# Mutating a nanobody at the C-terminal edge of VapC

A glutamate near the C terminus of the ribonuclease VapC sits against the first binding loop, CDR1, of a designed nanobody. The rest of the site takes in the target's C-terminal tail, its N terminus and a nearby helix bearing both leucines and aspartates.

Target sequence: MNVLIDTSAWIDFFRNTDGAAGDLVADLIRLDRAYLTGPVMAELLHGVRSKREATQLHSVFATIPVLEISQKDWIATGNTLHTLRKKGLTIPLTDVLIASVAIANNMPILTLDKHFRHLSAECIQIP

Starting nanobody: QVQLVESGGGLVQAGDSLRLSCAASGRTLSLLVMAWFRQAPGKEREFVAAIYTVDDKTYYADSVRGRFTISKDNAKNTVNLRMNSLKSEDTAIYYCAATNRYYSPKHRLRIDYQYWGQGTQVTVSS

Predicted structure:
């Protein structure tokens, strides 16, 4: 099982020693099952709290494969955002893009962000 | 939505072997744990075996350890239970179960399974 890991689960991994999502992230890294996207990388770098955390983050980026984002993924994102707006739902473009990439790659998402419950991508749940 | 369908149940003699299969369909990409449970007449449903889909680690109830083997076929999206050295006390309805919720392997007996099959009868005569 290959898993696309969202920003919120990466944050749990870095910052919460007893976090269930972070524990699964650690297992997925050890098993070569963890995947990144560009938007997640950018969000993690934007939110970094210290030079030590930045160093850890660059180490992760050097070893974790990054899924490419195609023109088809961008179009699917735009179409999904249009549909969500008609339902009165405001969901960040980045979350919808991450979901579109996951669907295109037949991967579930690991996330703590409830926005993904409105999206078509399959999600691992943390109780 | 996930649908689970068990097959392979039947009537066998004590000491025989039997193989149960559970076919999963629908939103199966996020399924983390697949398991077998059983319910004998007049008893509560009990855990038999589980497999974690991330690392393929397996867990067994003490009453079946060494006799039963759980395995997963990713190509067919099925979970199998090979039952060897069957005893009359193995007579039960066997249920397939699955969840997309993460539970650490140390809490495997406390998993709240979201999806259940209809069950398949196994009867072991002496």
């Amino acid at each position: 099982m290959n898993v696309l890991i969202d920003t919120s689960a990466w944050i749990d991994f870095f910052r919460n020693t007893d976090g269930a999502a972070g524990d699964l992230v650690a297992d997925l890294i050890r098993l070569d099952r963890a995947y990144l996207t560009g938007p997640v990388m950018a969000e993690l770098l934007h939110g970094v709290r210290s030079k030590r955390e930045a160093t850890q983050l660059h180490s992760v980026f050097a070893t974790i494969p990054v899924l490419e984002i195609s023109q088809k993924d961008w179009i699917a994102t735009g179409n999904t955002l249009h549909t969500l707006r008609k339902k009165g739902l405001t969901i960040p473009l980045t979350d919808v893009l991450i979901a579109s990439v996951a669907i295109a790659n037949n991967m579930p998402i690991l996330t703590l962000d409830k926005h993904f419950r409105h999206l078509s991508a399959e999600c691992i749940q943390i109780p | 939505q996930v649908q689970l369908v068990e097959s392979g149940g039947g009537l066998v003699q004590a000491g025989d072997s039997l193989r149960l299969s559970c076919a999963a369909s629908g939103r199966t990409l996020s399924l983390l744990v697949m398991a077998w449970f059983r319910q004998a007449p007049g008893k509560e449903r009990e855990f038999v075996a589980a497999i974690y889909t991330v690392d393929d680690k397996t867990y067994y109830a003490d009453s079946v350890r060494g006799r039963f083997t759980i395995s997963k076929d990713n190509a067919k999206n099925t979970v199998n239970l090979r039952m060897n050295s069957l005893k009359s006390e193995d007579t039960a309805i066997y249920y397939c179960a699955a969840t997309n919720r993460y539970y650490s392997p140390k809490h495997r007996l406390r998993i709240d399974y979201q999806y259940w099959g209809q069950g398949t009868q196994v009867t072991v005569s002496s």

Structures and binding changes alike are computed, not measured, and reflect how a structure prediction model rates each interface. Numbering is sequential along each chain and follows no antibody scheme.

Initially, CDR1 meets that glutamate, target E122, while CDR2 lies near target M1 and CDR3 follows the tail from target C123 to P127. Each variant is made from the reference, the best design so far, and compared with it. Mutations carry forward only when their variant becomes the reference.

## The N terminus and the C-terminal tail

R27S+V54L changes CDR1 and CDR2. Binder R27 hydrogen-bonds to the backbone of target S120 and A121 and rests against E122, while V54 only grazes target M1, L28, L31 and R33. Predicted binding is much stronger, and this variant becomes the reference. S27 keeps just the E122 contact, and L54 settles against M1. The longer leucine may fill this hydrophobic patch better, though the mutations are not tested separately.

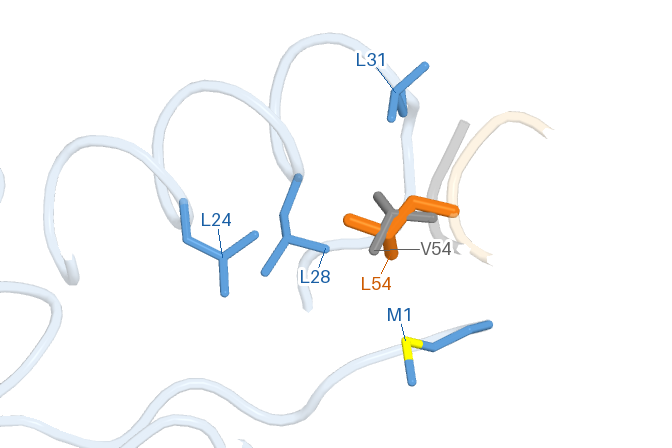
V54L beside target M1, L24, L28 and L31, with the old side chain gray, the new one orange and target residues blue. In every panel, a dashed line is a polar contact in that particular model; a bond that most other predictions lack is treated as absent in the text.

In T28R+R101Q, the threonine being replaced bonds through its backbone to target E122, and the arginine hydrogen-bonds to target Q125 and lies against Q125 and P127. The pair makes predicted binding much weaker. Q101 keeps the packing without the hydrogen bond, R28 hardly reaches E122, and binder S27 and L29 lose contacts too. Both loops seem to loosen.

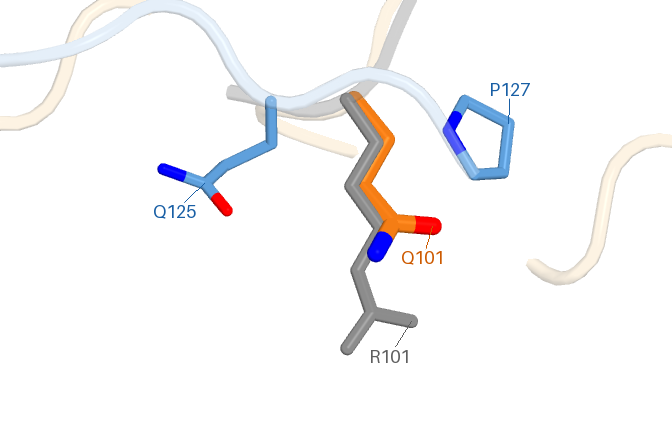
R101Q next to target Q125 and P127.

R101G+Y103L removes the same arginine along with a CDR3 tyrosine that leans on target P127. Predicted binding is far weaker, and the nanobody cannot be placed reliably. Glycine may leave CDR3 too flexible to follow the tail.

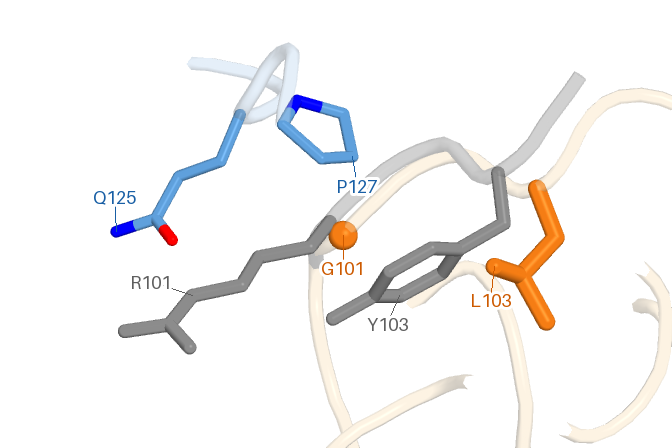
R101G and Y103L with target Q125 and P127.

L32M+Y102P alters a leucine touching target M1 and I124, and a tyrosine that contacts target L24 and I126, hydrogen-bonds to D27 and pairs backbones with Q125. The result is much weaker predicted binding, with no dependable binding geometry. Proline lacks both an aromatic ring and a backbone NH, so it plausibly disrupts packing and pairing, although M32 may contribute.

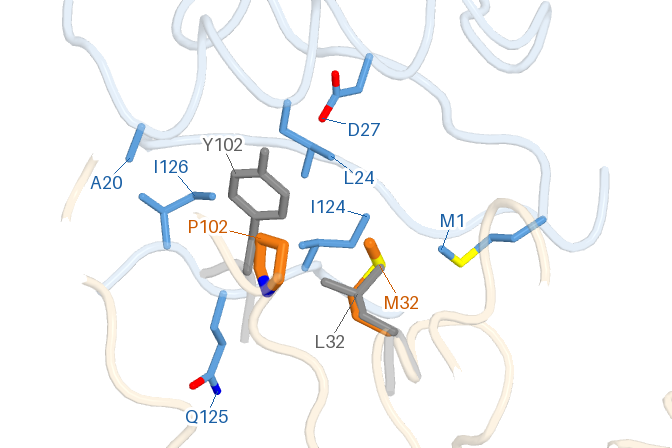
Y102P and L32M among target M1, L24, D27, I124, Q125 and I126.

L54N+N100F replaces the leucine against target M1 and an asparagine that hydrogen-bonds to the backbone of target C123 and pairs its own backbone with Q125. Predicted binding becomes much weaker, and the complex is uncertain. A polar amide may suit the hydrophobic patch poorly, and a phenyl ring cannot supply the side-chain hydrogen bond of N100.

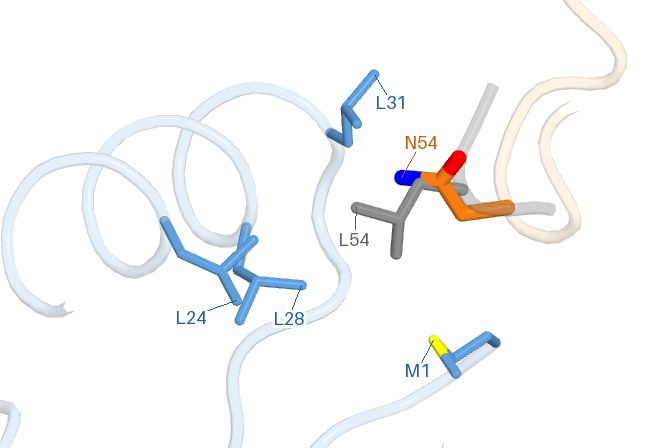
L54N, laid onto the reference pose, near target M1, L24, L28 and L31.

## Around target E122 and M1

L29G+L54F pairs another mutation facing target M1 with one at binder L29, which touches target N106 and E122 and makes a backbone hydrogen bond to the latter. Predicted binding is much weaker, and no trustworthy pose emerges. Glycine may slacken CDR1, and the rigid ring may fit poorly where leucine sits.

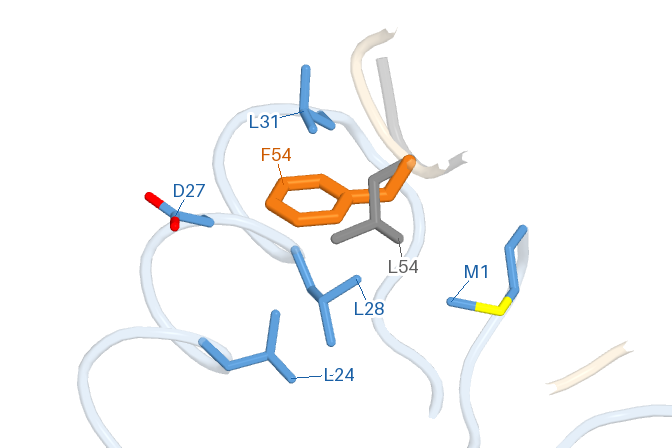
L54F with target M1, L24, D27, L28 and L31.

S30T+L54M adds a methyl group to a serine that hydrogen-bonds to target E122 through backbone and side chain, and unbranches the residue against target M1. Much weaker predicted binding follows. The placement is too doubtful for contacts to explain why such conservative mutations cost so much.

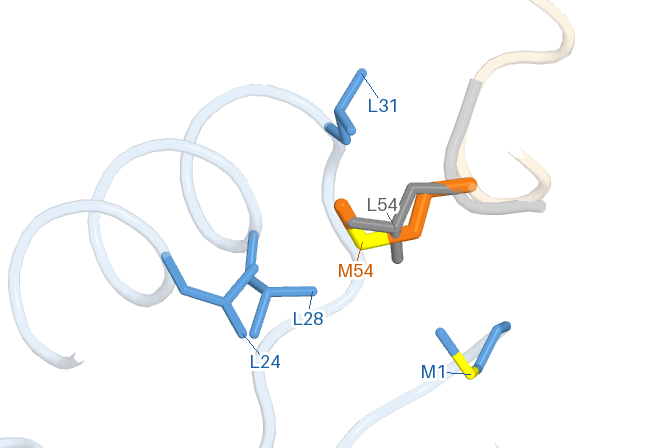
L54M facing target M1, L24, L28 and L31.

L29F+L31R stays within CDR1, where L29 lies against target N106 and E122 and binder L31 merely brushes target M1. For this variant, predicted binding is far weaker and the pose unresolved. Added bulk or charge could distort the loop that holds E122.

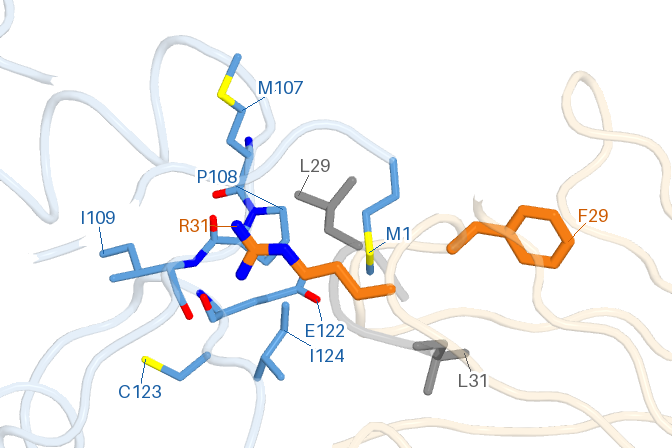
L29F and L31R, overlaid on the reference pose, near target M1, P108, E122 and I124.

S30L+Q114H exchanges two hydrogen-bonding residues: the serine bonded to target E122 and a CDR3 glutamine bonded to target Q125. Predicted binding comes out much weaker. L30 touches target P108 and I124 instead of E122, H114 has no lasting partner, and binder S27, T28 and L29 all lose contacts. The new hydrophobic packing apparently cannot replace the polar network.

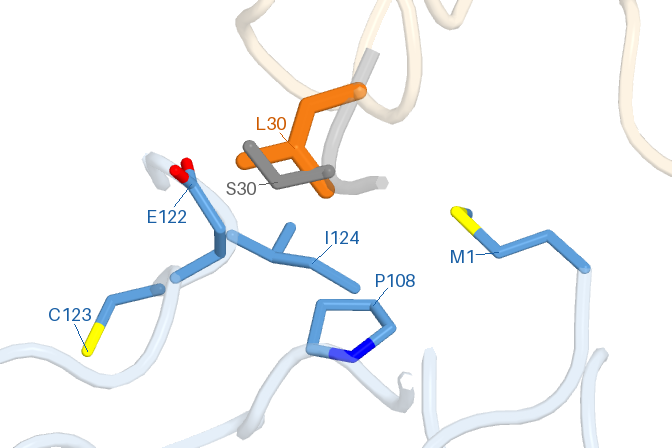
S30L among target M1, P108, E122, C123 and I124.

L29V+L54V shortens the leucine at target N106 and E122 and returns the one at target M1 to its starting valine. Together they leave predicted binding much weaker, without a reliable arrangement of the chains. This fits a need for leucine's reach at position 54, but V29 may share the cost.

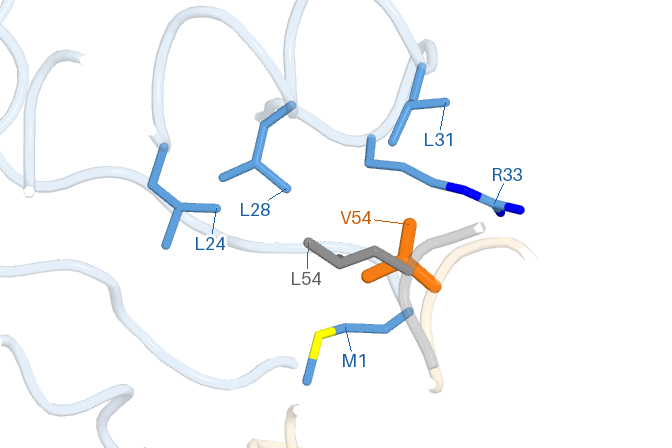
L54V, placed on the reference pose, beside target M1, L24, L28, L31 and R33.

## The surface around target I124

L32V+Y103E trims the leucine against target M1 and I124 and puts an acid in place of the tyrosine on target P127. Predicted binding is stronger, and both mutations enter the reference. V32 keeps the leucine's partners, while E103 only skims P127. Binder S30 gains packing against target E122 and C123, and L54 loses its contact with M1. The smaller valine may let CDR1 sit closer, and an aromatic residue at position 103 appears dispensable.

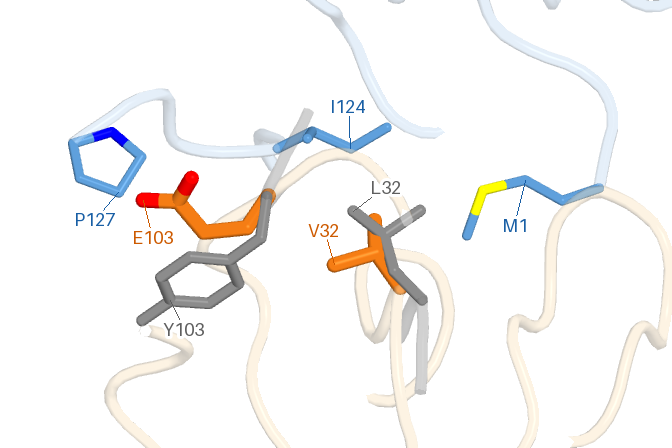
L32V and Y103E with target M1, I124 and P127.

V32A+T53N further shrinks the residue on target M1 and I124 and changes a CDR2 threonine that grazes M1. Here predicted binding is much weaker. N53 pairs backbones with M1 and E103 closes on target P127, but A32 loses I124 and scarcely meets M1. Binder S30 and N100 lose contacts with target C123, as does Y102 with I126. Alanine is probably too small to support this middle part of the interface.

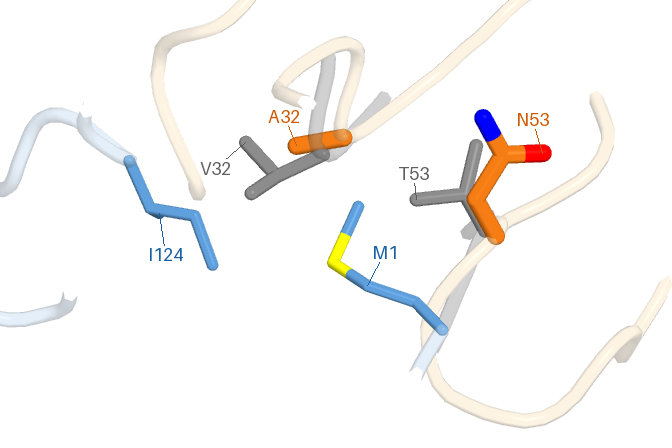
V32A and T53N beside target M1 and I124.

L29V+V32I takes a carbon from the residue on target N106 and E122 and adds one to the residue on target M1 and I124. Predicted binding is weaker. Both keep their partners, V29 also reaches target M107 and P108, and T53 gains a backbone bond to M1. However, S30 loses its packing with target C123, and Y102 with I126. Those losses recur from the alanine variant, suggesting that seating along the tail matters more than extra contacts elsewhere.

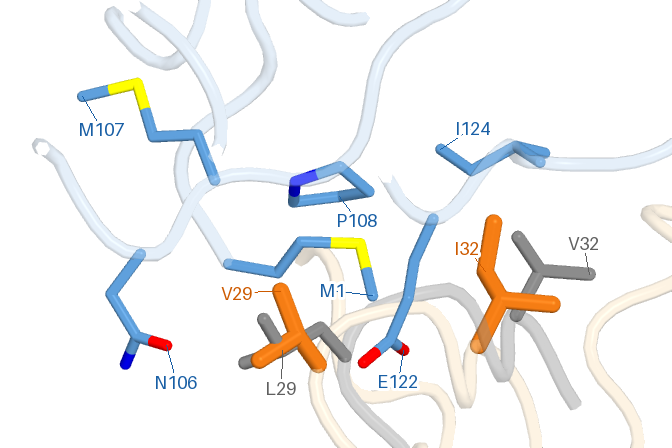
L29V and V32I among target M1, N106, M107, P108, E122 and I124.

## The helix and the rims of the site

D55I+S104K changes a CDR2 aspartate lying against target L31 and a CDR3 serine with no consistent target contact. The variant shows stronger predicted binding and takes over as the reference. I55 contacts target D27 and L31. K104 forms a salt bridge with target D23, lies along A20 and hydrogen-bonds to the backbone of D18. Nearby, L54 trades target L28 and L31 for M1 and V3, and V32 lets go of M1. Either mutation could help, since one removes a negative charge near an acidic helix and the other adds a complementary positive charge.

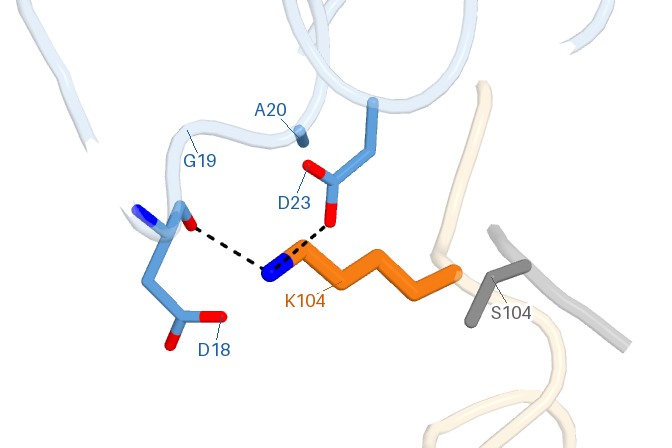
S104K beside target D18, G19, A20 and D23.

L29W+N100I enlarges the leucine that now spans target N106, M107, P108 and E122, and replaces the asparagine paired with the backbone of target Q125. Predicted binding is far weaker. W29 touches target C123 instead, I100 meets Q125 without the backbone bond, and T28 and S30 lose their backbone bonds to E122. Tryptophan likely pushes CDR1 out of position, while the branched isoleucine may disturb CDR3.

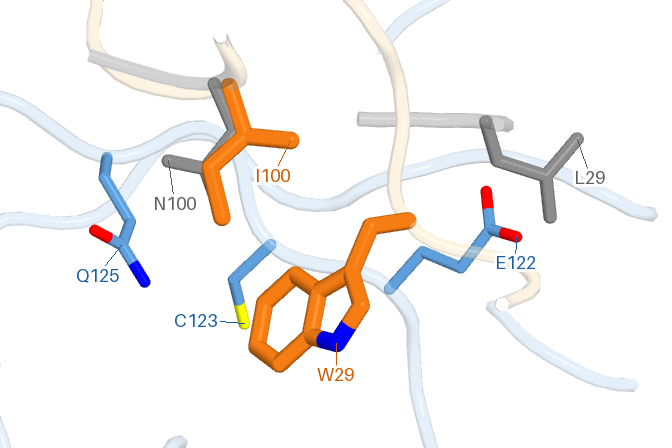
L29W and N100I near target E122, C123 and Q125, with the old binder laid onto the new pose.

S27L+Y102F replaces the serine against target E122 and removes the hydroxyl from the tyrosine that touches target L24 and I126 and pairs backbones with Q125. This gives much weaker predicted binding and an uncertain pose. Leucine may be a poor neighbor for the glutamate. The hydroxyl could also matter, but it has no target hydrogen bond in this reference, so the contacts leave the cause open.

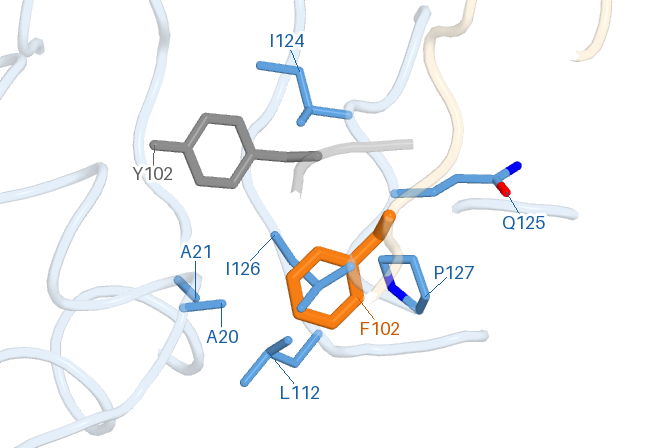
Y102F, superposed on the reference pose, with target A20, I124, Q125, I126 and P127.

S27R+R101Y restores the starting arginine in place of the serine touching target E122, and swaps the arginine on target P127 for tyrosine. Predicted binding is essentially unchanged, so the reference stays. R27 regains its bonds to the backbone of target S120 and A121, and Y101 lies against Q125 and P127, while N100 loses packing with Q125. Either both mutations are tolerated or their effects cancel.

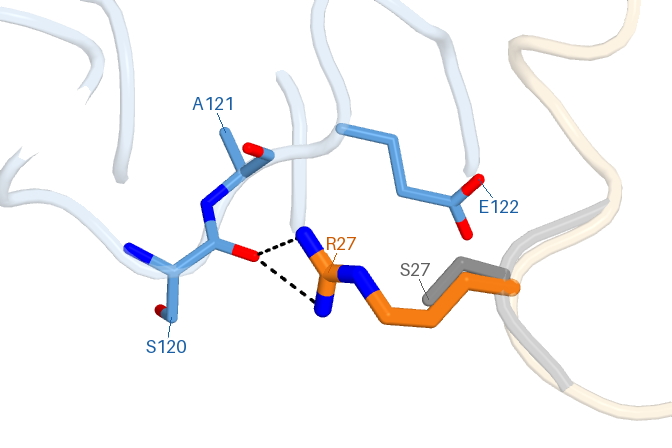
S27R next to target S120, A121 and E122.

S27N+D56T changes that same serine at target E122 and a CDR2 aspartate that forms a salt bridge with target R33. Predicted binding turns out weaker. N27 keeps the E122 contact, but T56 only brushes R33, making the lost charge pair the likelier cause.

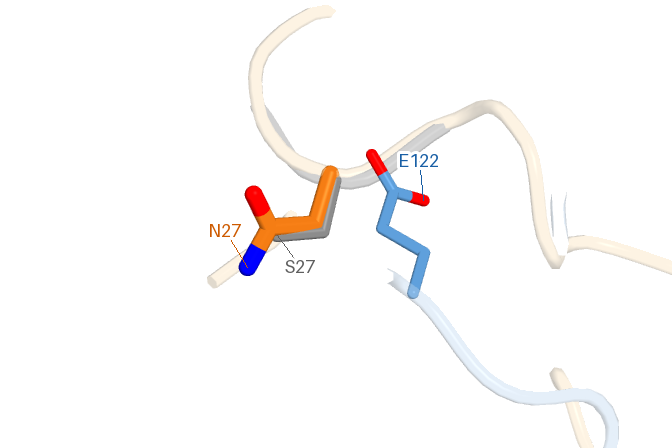
S27N beside target E122.

## The whole interface

The best design overall carries R27S+L32V+V54L+D55I+Y103E+S104K. Its predicted binding is much stronger than that of the starting nanobody, and its interface is modelled with confidence.

Final nanobody: QVQLVESGGGLVQAGDSLRLSCAASGSTLSLVVMAWFRQAPGKEREFVAAIYTLIDKTYYADSVRGRFTISKDNAKNTVNLRMNSLKSEDTAIYYCAATNRYEKPKHRLRIDYQYWGQGTQVTVSS

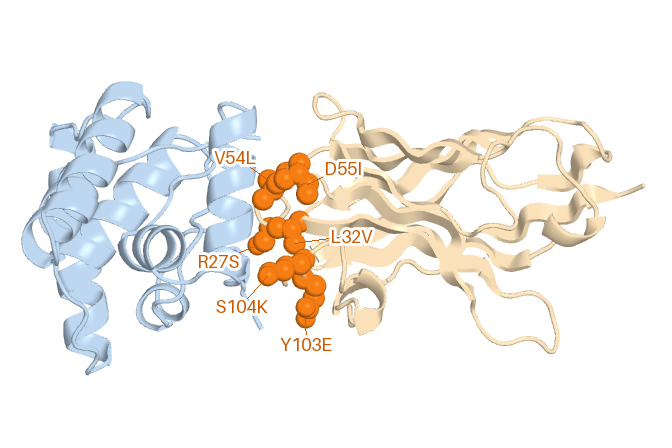
The final complex, with the target pale blue, the binder pale orange and side chains that differ from the start as orange spheres.

The predictions favor a binder that follows the VapC tail with backbone hydrogen bonds, from T28, L29 and S30 to target E122 and from N100 and Y102 to target Q125. Because mutations come in pairs, individual side-chain preferences are inferences. Still, every variant that alters one of these binder residues has weaker predicted binding, which argues especially for a medium-sized aliphatic residue at 29, a small hydrogen-bond donor at 30, asparagine at 100 and tyrosine at 102.

Around this core, the predictions favor closely sized hydrophobic residues: valine at 32 against target I124, leucine at 54 among target M1, V3 and L24, and isoleucine at 55 against target L31. At the rims they favor complementary charges, with K104 facing target D23 and D56 facing target R33. Binder positions 27, 101 and 103 allow some variation. The mutations to avoid are glycine or proline in the contacting loops, bulky residues at 29 or 30, alanine at 32, and departures from leucine at 54.